Student: How does a binder grip a patch of leucines, isoleucines and valines that is bordered by acidic side chains? That is the problem posed by this site on a gas vesicle protein from Pseudomonadota.

The target sequence is: MIVPNKVTSLDDSVIGKICHLIVEDVEEIAVSELLDLRLKKFVDIGEFILALDVLYSLGRIELDVKRELVRYVD

The starting binder, a 117-residue nanobody, is: QLQLVESGGGLVQAGGSLRLSCTASGSTFFIGWFRQGPGKEREFVAYIGVSGSSTRYADSVKGRFTISRDNAKNTLYLQMNSLKSEDTAVYYCAASPDSYPLRLGVWGKGTRVTVSS

Predicted starting complex, target first:
């Protein structure tokens, strides 16, 4: 099934928002904690996940899928 | 390939309740409920983490909807109480597979909920 998704300007808005997902002075953070701290900076969780994907693609984060952690890469 | 199948939609009177189900054919990292009302953009409804302890809700549904999951059945639930006419929508579950955990690229076909007055 094709899922309707109208996020045509997301790339521009997400690029401006990715810094909100970088939490200073920690090596890792639970996805739930990051949501609590930063979800309100995004229009919805889809934009939040896309911003994480941008950081991952830039080599700035790693994911621990089983533990649900974001790890920041120096 | 990961597939998601929703069920449980239907016609219900305002103030009523429905429970939606979403069965996943495999492991997921992000999974949650979204909805799209007539003439509206798709909006987030609810999210639950893998452990089941981390939940988030859209403000419009807080206190009325409850997300839960049964990992043994690979099934996500949305309990919808105190339904209002503005809850009328097609409800979708959406997920990221573990192989692409940061891509909400898997969507079900949706299940229609109609709330009549």
């Amino acid at each position: 099934m094709i899922v309707p998704n109208k996020v045509t300007s997301l790339d521009d808005s997400v690029i401006g928002k990715i810094c909100h997902l970088i939490v200073e002075d920690v090596e890792e953070i639970a996805v739930s904690e990051l949501l609590d701290l930063r979800l309100k900076k995004f229009v919805d969780i889809g934009e939040f996940i896309l911003a994480l994907d941008v950081l991952y693609s830039l080599g700035r984060i790693e994911l621990d899928v089983k533990r649900e952690l974001v790890r920041y890469v120096d | 390939q990961l597939q998601l199948v929703e069920s449980g939609g239907g016609l219900v009177q305002a103030g009523g309740s429905l429970r939606l189900s979403c069965t996943a054919s495999g492991s997921t990292f992000f999974i949650g409920w979204f909805r799209q009302g007539p003439g509206k953009e798709r909006e987030f409804v609810a999210y639950i983490g893998v452990s089941g302890s981390s939940t988030r809700y859209a403000d419009s549904v807080k206190g009325r909807f409850t997300i839960s999951r049964d990992n043994a059945k690979n099934t996500l639930y949305l309990q919808m109480n105190s339904l209002k006419s503005e809850d009328t929508a097609v409800y979708y579950c959406a997920a990221s597979p573990d192989s692409y955990p940061l891509r909400l690229g898997v969507w079900g076909k949706g299940t229609r909920v109609t709330v009549s007055s």

Tutor: It has to cover the greasy surface without leaving charged groups buried and unpaired. All the structures and outcomes we discuss are computed predictions, with no measurement behind them. Numbering runs sequentially along each chain and follows no antibody scheme. Each variant is compared with the working design, the best one up to that point.

Student: The binder's Leu102 lies against the target's Leu52, Asp53, Tyr56 and Leu63. What does L102K do?

Tutor: Predicted affinity falls steeply, and the starting design stays. The model cannot place this variant with confidence, so there are no new contacts to read. Burying a charge among leucines probably costs more than nearby Asp53 can repay.

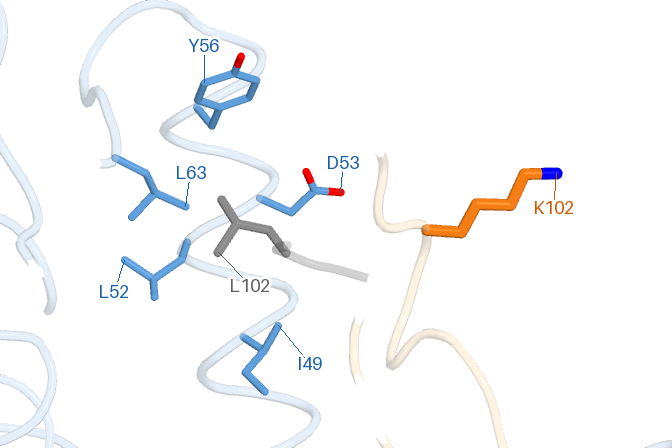
L102K is laid onto the earlier design's pose, with the old side chain gray, the new one orange, and target residues including Leu52, Asp53 and Leu63 blue. Throughout, dashed lines are the polar contacts of just the one model drawn; only those that persist from model to model count as bonds in the text.

Student: What about G49S? The binder's Gly49 has no consistent contact with the target.

Tutor: It ranks better and becomes the working design. Ser49 has no consistent contact either, so the interface does not explain the gain. Serine might steady the binder's own backbone, but that is a guess.

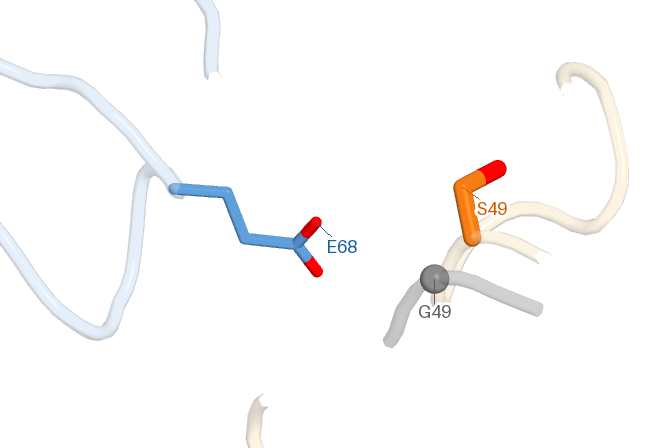
G49S is shown with the target's Glu68.

Student: In V50R+D98E, the old Val50 rests on the target's Glu68, and Asp98 just grazes its Val65. How does the pair fare?

Tutor: It is superior by the score, and both replacements are carried forward. Arg50 keeps the Glu68 contact and hydrogen-bonds to the backbone of Val65, while Glu98 sits more fully against Val65. Longer reach may help, though neither replacement can be credited alone.

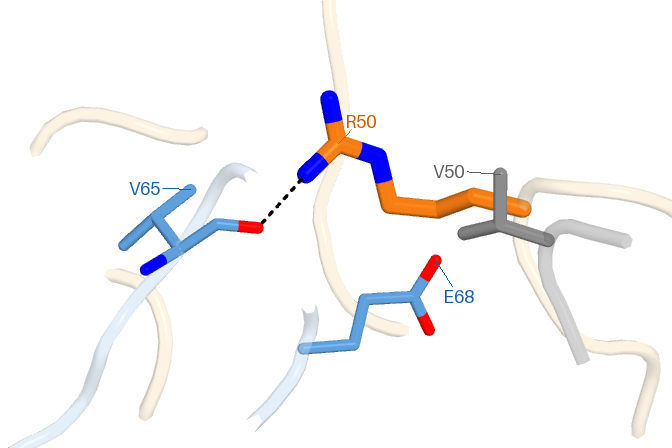
V50R is shown with the target's Val65 and Glu68.

Student: The binder's Leu104 touches the target's Ile49. What happens with L104F?

Tutor: The variant ranks worse, so leucine stays. Phe104 touches both Ile49 and Gly46 on the target helix. A rigid ring may fit there less comfortably, even though it reaches more surface.

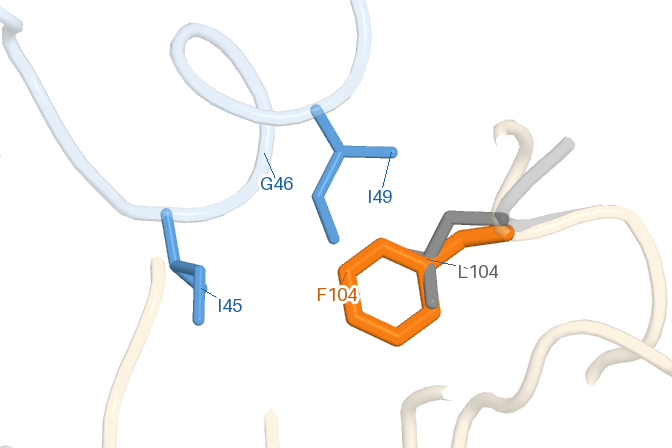
L104F appears beside the target's Ile45, Gly46 and Ile49.

Student: And F29N+R50E? Phe29 covers the target's Leu63, Val65 and Glu68, and Arg50 meets the latter two.

Tutor: By the model, this is far less likely to bind, and no reliable pose emerges. Asparagine gives up hydrophobic cover, and glutamate could repel Glu68. Either or both might be responsible.

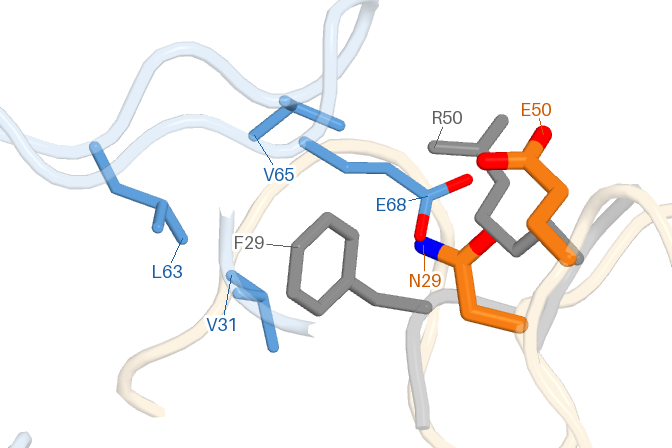
F29N+R50E is laid onto the earlier design's pose beside the target's Val31, Leu63, Val65 and Glu68.

Student: R50F+L102F replaces the arginine bonded to the target's Val65 backbone and the leucine against its Leu52, Asp53, Tyr56 and Leu63. What is the result?

Tutor: It is far inferior by the score. Phe102 adds the target's Ile61, but Phe50 lacks the hydrogen bond and only brushes Glu68. The binder's Pro101 trades the target's Val65 for Tyr56, and its Phe30 gains Leu52. A looser hold around Val65 may matter, but the two replacements cannot be separated here.

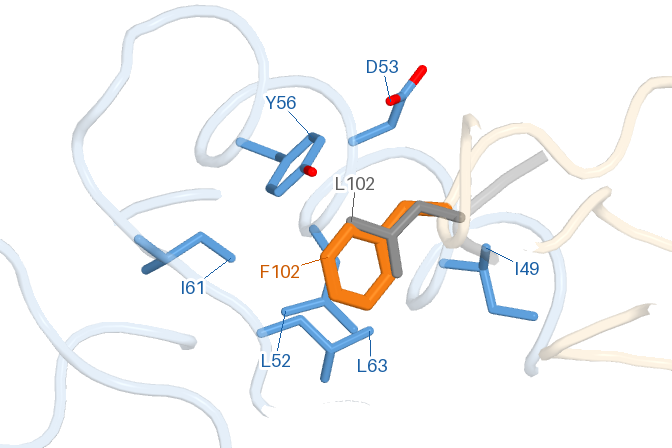
L102F is shown among target residues including Leu52, Tyr56, Ile61 and Leu63.

Student: Consider F30Y+R56H. Phe30 touches the target's Val31 and Ile49. Arg56 forms a salt bridge with the target's Asp36, touches Leu39 and hydrogen-bonds to the Ser32 backbone.

Tutor: That variant ranks far worse, and the pose shifts. Tyr30 keeps the same partners, and the binder's Ser51 gains a backbone hydrogen bond to Glu68. His56 lies on the target's Leu35 and Leu39 with neither polar link. Losing the charge pair may hurt, as may bringing a hydroxyl onto a greasy surface.

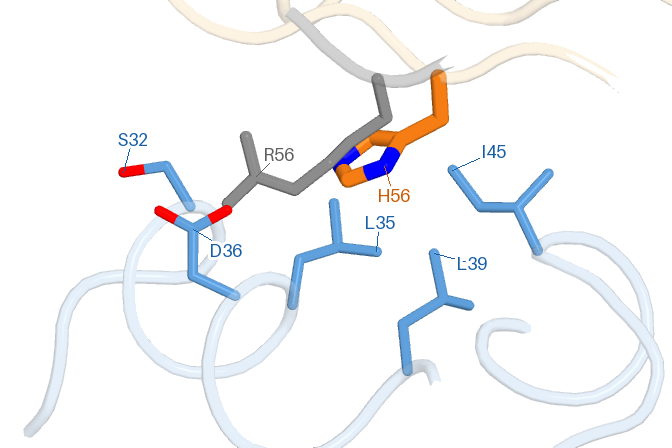
R56H is shown with target residues including Ser32, Leu35, Asp36 and Leu39.

Student: What does F30E do by itself, at that same contact with the target's Val31 and Ile49?

Tutor: Predicted affinity falls sharply, and the model finds no trustworthy arrangement. Those hydrocarbon side chains offer a carboxylate nothing in exchange for its water, which likely explains the preference for phenylalanine.

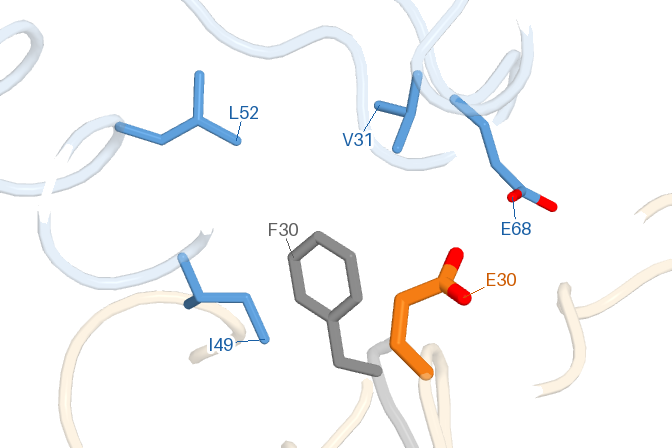
F30E is laid onto the earlier design's pose near the target's Val31, Ile49, Leu52 and Glu68.

Student: The binder's Ser51 and Ser54 only skim the target's Glu68 and Ser32, respectively. How does S51Y+S54K compare?

Tutor: It is inferior by the score, so both serines remain. Tyr51 now rests on Glu68 and Lys54 on Ser32, and those fuller contacts do not account for the decline.

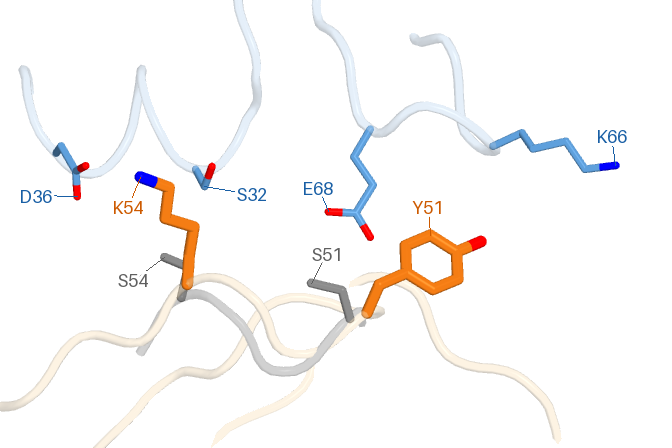
S51Y+S54K is shown with the target's Ser32, Asp36, Lys66 and Glu68.

Student: What about L102Y, where leucine still meets the target's Leu52, Asp53, Tyr56 and Leu63?

Tutor: Predicted affinity rises, and Tyr102 joins the working design. It keeps those partners, adds the target's Glu62 and hydrogen-bonds to the backbone of Leu63. The binder's Tyr100 now touches and hydrogen-bonds to Asp53, and its Phe30 reaches Leu52. Tyrosine seems to suit this spot between helix and strand because its ring covers nonpolar surface while its hydroxyl can find a backbone partner.

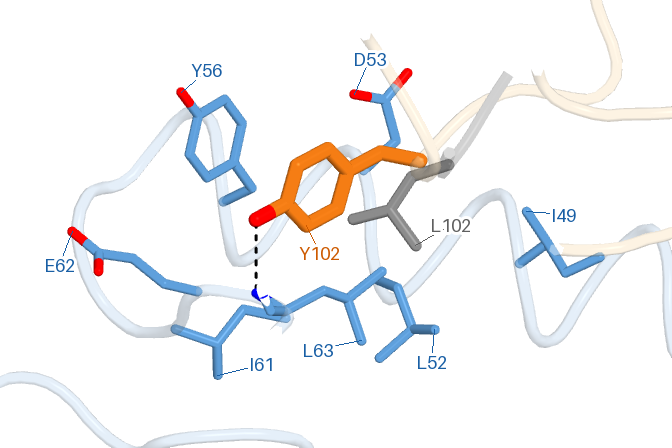
L102Y is shown among target residues including Leu52, Asp53, Tyr56, Glu62 and Leu63.

Student: Phe29 now touches the target's Val31, Leu63, Val65 and Glu68, and Phe30 its Val31, Ile49 and Leu52. What comes of F29M+F30Y?

Tutor: The model rates it much less likely to bind and settles on no dependable pose. Both replacements look mild, so this patch may be particular about shape and polarity. Tyr30 appears only alongside other replacements, however, so its own cost is unknown.

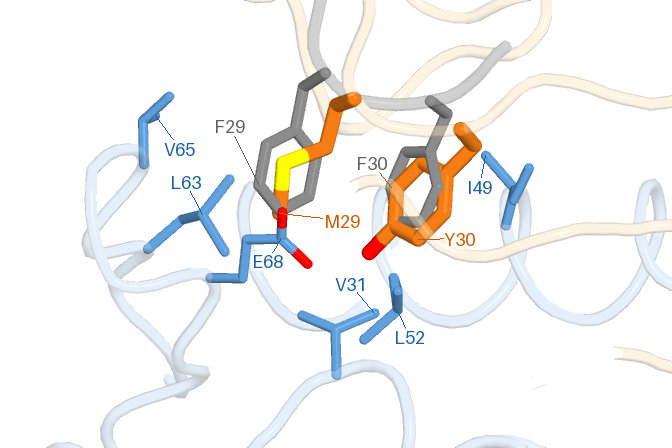
F29M+F30Y is shown with target residues including Val31, Ile49, Leu63 and Val65.

Student: Y102L+L104Y changes the tyrosine bonded to the target's Leu63 and the leucine on its Ile49. Where does that rank?

Tutor: Far worse. Leu102 loses the backbone bond and Glu62, the binder's Tyr100 lets go of Asp53, and its Phe30 leaves Leu52. Tyr104 touches the target's Gly46 and Ile49, as Phe104 does. The variant undoes a gain and probably adds the cost of a ring at 104.

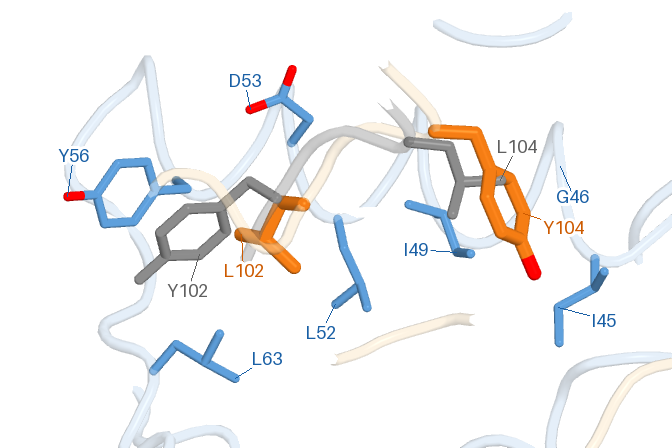
Y102L+L104Y is shown with target residues including Gly46, Ile49, Asp53 and Leu63.

Student: And S51R+Y102R? Ser51 is at the fringe of the target's Glu68, and Tyr102 spans from its Leu52, Asp53 and Tyr56 to Glu62 and Leu63.

Tutor: By the score it is greatly inferior. Salt bridges form from Arg51 and Arg50 to Glu68 and from Arg102 to Asp53, and Phe30 gains the target's Ile45 and Phe48. Yet position 102 gives up Leu52, Glu62 and Leu63, while the binder's Arg56 loses its bridge to Asp36 and Tyr100 its hold on Asp53. The new charge pairs apparently cannot make up for these losses.

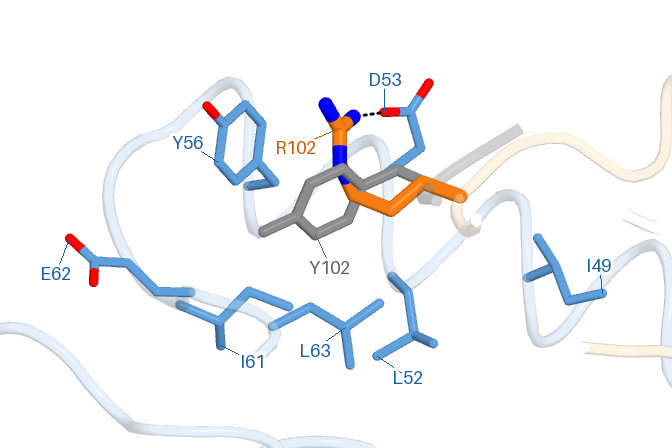
Y102R is shown among target residues including Leu52, Asp53, Tyr56 and Leu63.

Student: The binder's Arg56 pairs with the target's Asp36 and leans on Leu39. What does R56K change?

Tutor: Predicted affinity is about level, and the working design keeps arginine. Lys56 preserves both interactions and also touches the target's Leu35. A positive charge on a long, flexible chain appears to be enough.

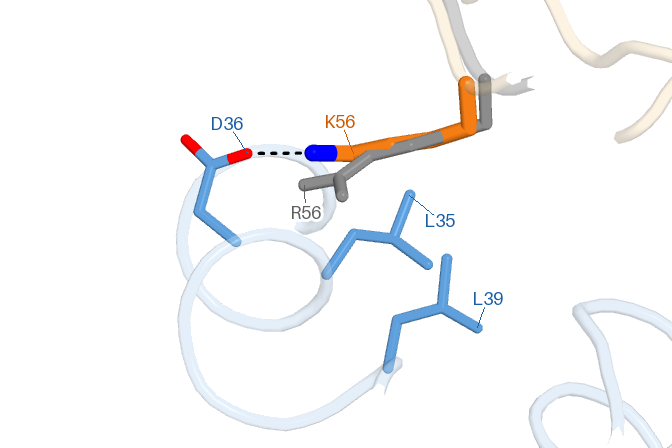
R56K is shown with the target's Leu35, Asp36 and Leu39.

Student: Y102F removes the hydroxyl from the residue bonded to the target's Leu63 backbone. How does it do?

Tutor: It is less likely to bind, by the model. Phe102 keeps most of the packing and swaps the target's Glu62 for Ile61, but the hydrogen bond is gone, and the binder's Tyr100 leaves Asp53 and Tyr56. New contacts from the binder's Ser51 to Glu68 and Arg103 to Asp53 seem not to compensate. This isolates the hydroxyl, which may both anchor the ring and help position Tyr100.

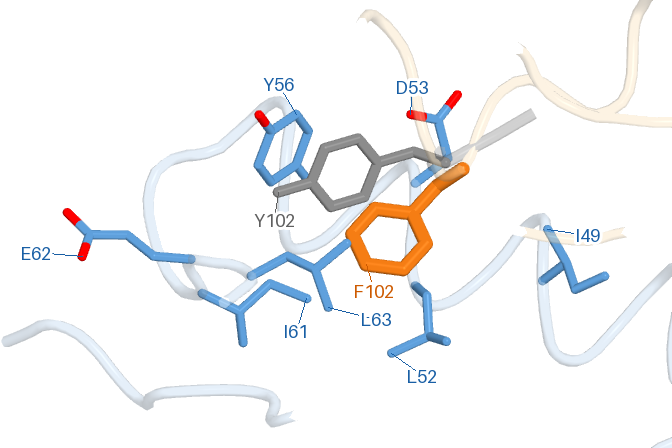
Y102F is shown among target residues including Tyr56, Ile61, Glu62 and Leu63.

Student: Next door, Pro101 sits on the target's Leu63 and Val65. What about P101V?

Tutor: It ranks worse. Val101 touches the same residues, while the binder's Phe30 gains Leu63 and its Tyr102 loses Glu62. These small changes explain little, though proline's restricted backbone may help shape the loop.

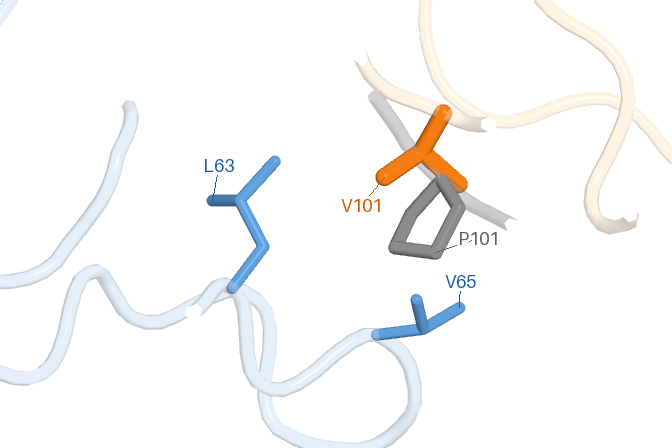
P101V is shown with the target's Leu63 and Val65.

Student: How does Y102K fare, in place of the ring that lies on the target's Leu52, Asp53, Tyr56, Glu62 and Leu63?

Tutor: There is a large fall in predicted affinity, and the binder's placement becomes uncertain. As with L102K, the likely trouble is a charge in a largely nonpolar spot.

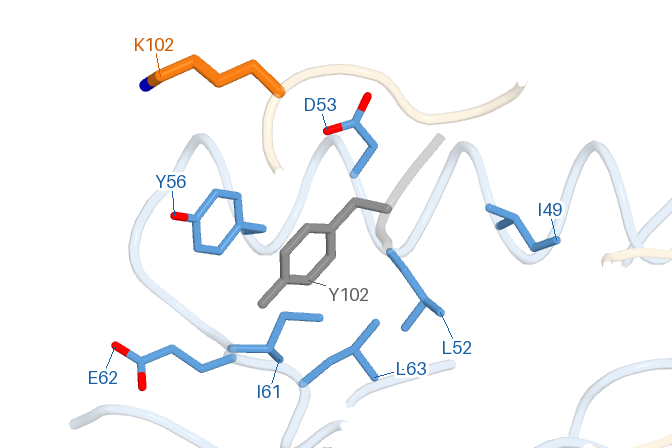
Y102K is laid onto the earlier design's pose among target residues including Leu52, Asp53, Tyr56 and Leu63.

Student: And P101W, at the proline's contact with the target's Leu63 and Val65?

Tutor: That ranks much worse. Trp101 keeps Leu63 and reaches the target's Leu52 and Tyr56, but leaves Val65. The binder's Tyr100 loses Asp53 and Tyr56, although its Arg50 gains a salt bridge to Glu68. The bulky ring may displace its neighbor, on top of any cost of losing proline.

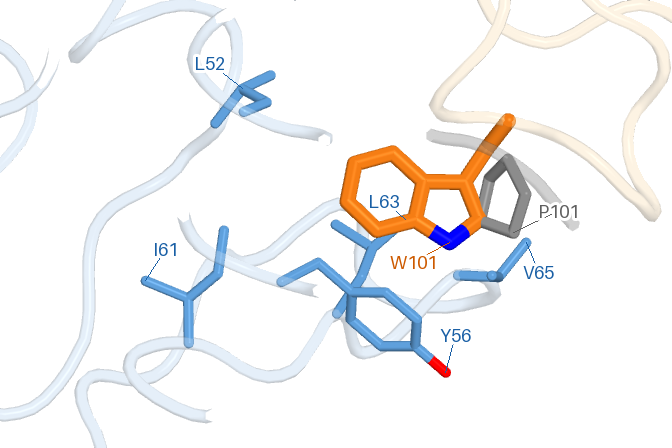
P101W is shown with the target's Leu52, Tyr56, Ile61, Leu63 and Val65.

Student: Arg50 hydrogen-bonds to the target's Val65 backbone and lies along Glu68. What happens with R50T?

Tutor: The ranking is essentially unchanged, and arginine stays. Thr50 lacks that bond and hardly reaches Glu68, while the binder's Ser51 gains a backbone hydrogen bond to Glu68. Either the new bond compensates, or arginine's contacts matter less than they appear to.

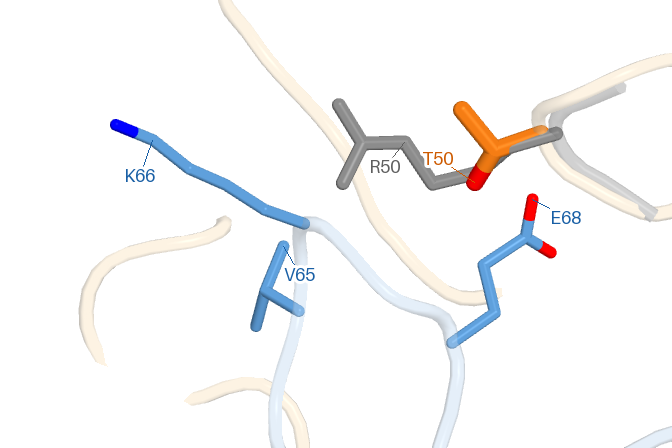
R50T is shown with the target's Val65, Lys66 and Glu68.

Student: Which design comes out best overall?

Tutor: The one carrying G49S+V50R+D98E+L102Y. It ranks far better than the start, and its interface is predicted with confidence.

Its sequence is: QLQLVESGGGLVQAGGSLRLSCTASGSTFFIGWFRQGPGKEREFVAYISRSGSSTRYADSVKGRFTISRDNAKNTLYLQMNSLKSEDTAVYYCAASPESYPYRLGVWGKGTRVTVSS

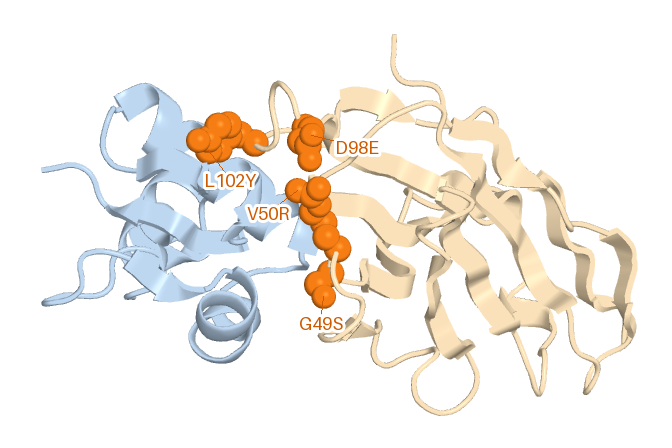
The whole final complex is shown with the target pale blue, the binder pale orange and the side chains that differ from the start as orange spheres.

Student: So what does this target want from a binder?

Tutor: The predictions favor a closely fitted hydrophobic center. The binder's Phe29, Phe30, Pro101 and Leu104 cover the target's Val31, Ile49, Leu52, Leu63 and Val65. Its Phe44 and Tyr47 cover Ile45, though no variant tests them. At binder position 102 the preference is tyrosine, with a ring for packing and a hydroxyl for the Leu63 backbone.

Around that center, they favor partners for the target's acids: arginine or lysine at binder position 56 for Asp36, and Tyr100 and Arg103 for Asp53. Serine is preferred to glycine at binder position 49. Arg50 and Glu98 help as a pair, although threonine serves about equally at 50.

They disfavor a positive charge at binder position 102, a negative one at 30, aromatic rings at 104, and valine or tryptophan in place of Pro101. Every variant that alters Phe29 or Phe30 ranks far worse, so both are best kept. Extra contacts or salt bridges alone are no reason to expect tighter binding, especially when they disturb the hydrophobic center.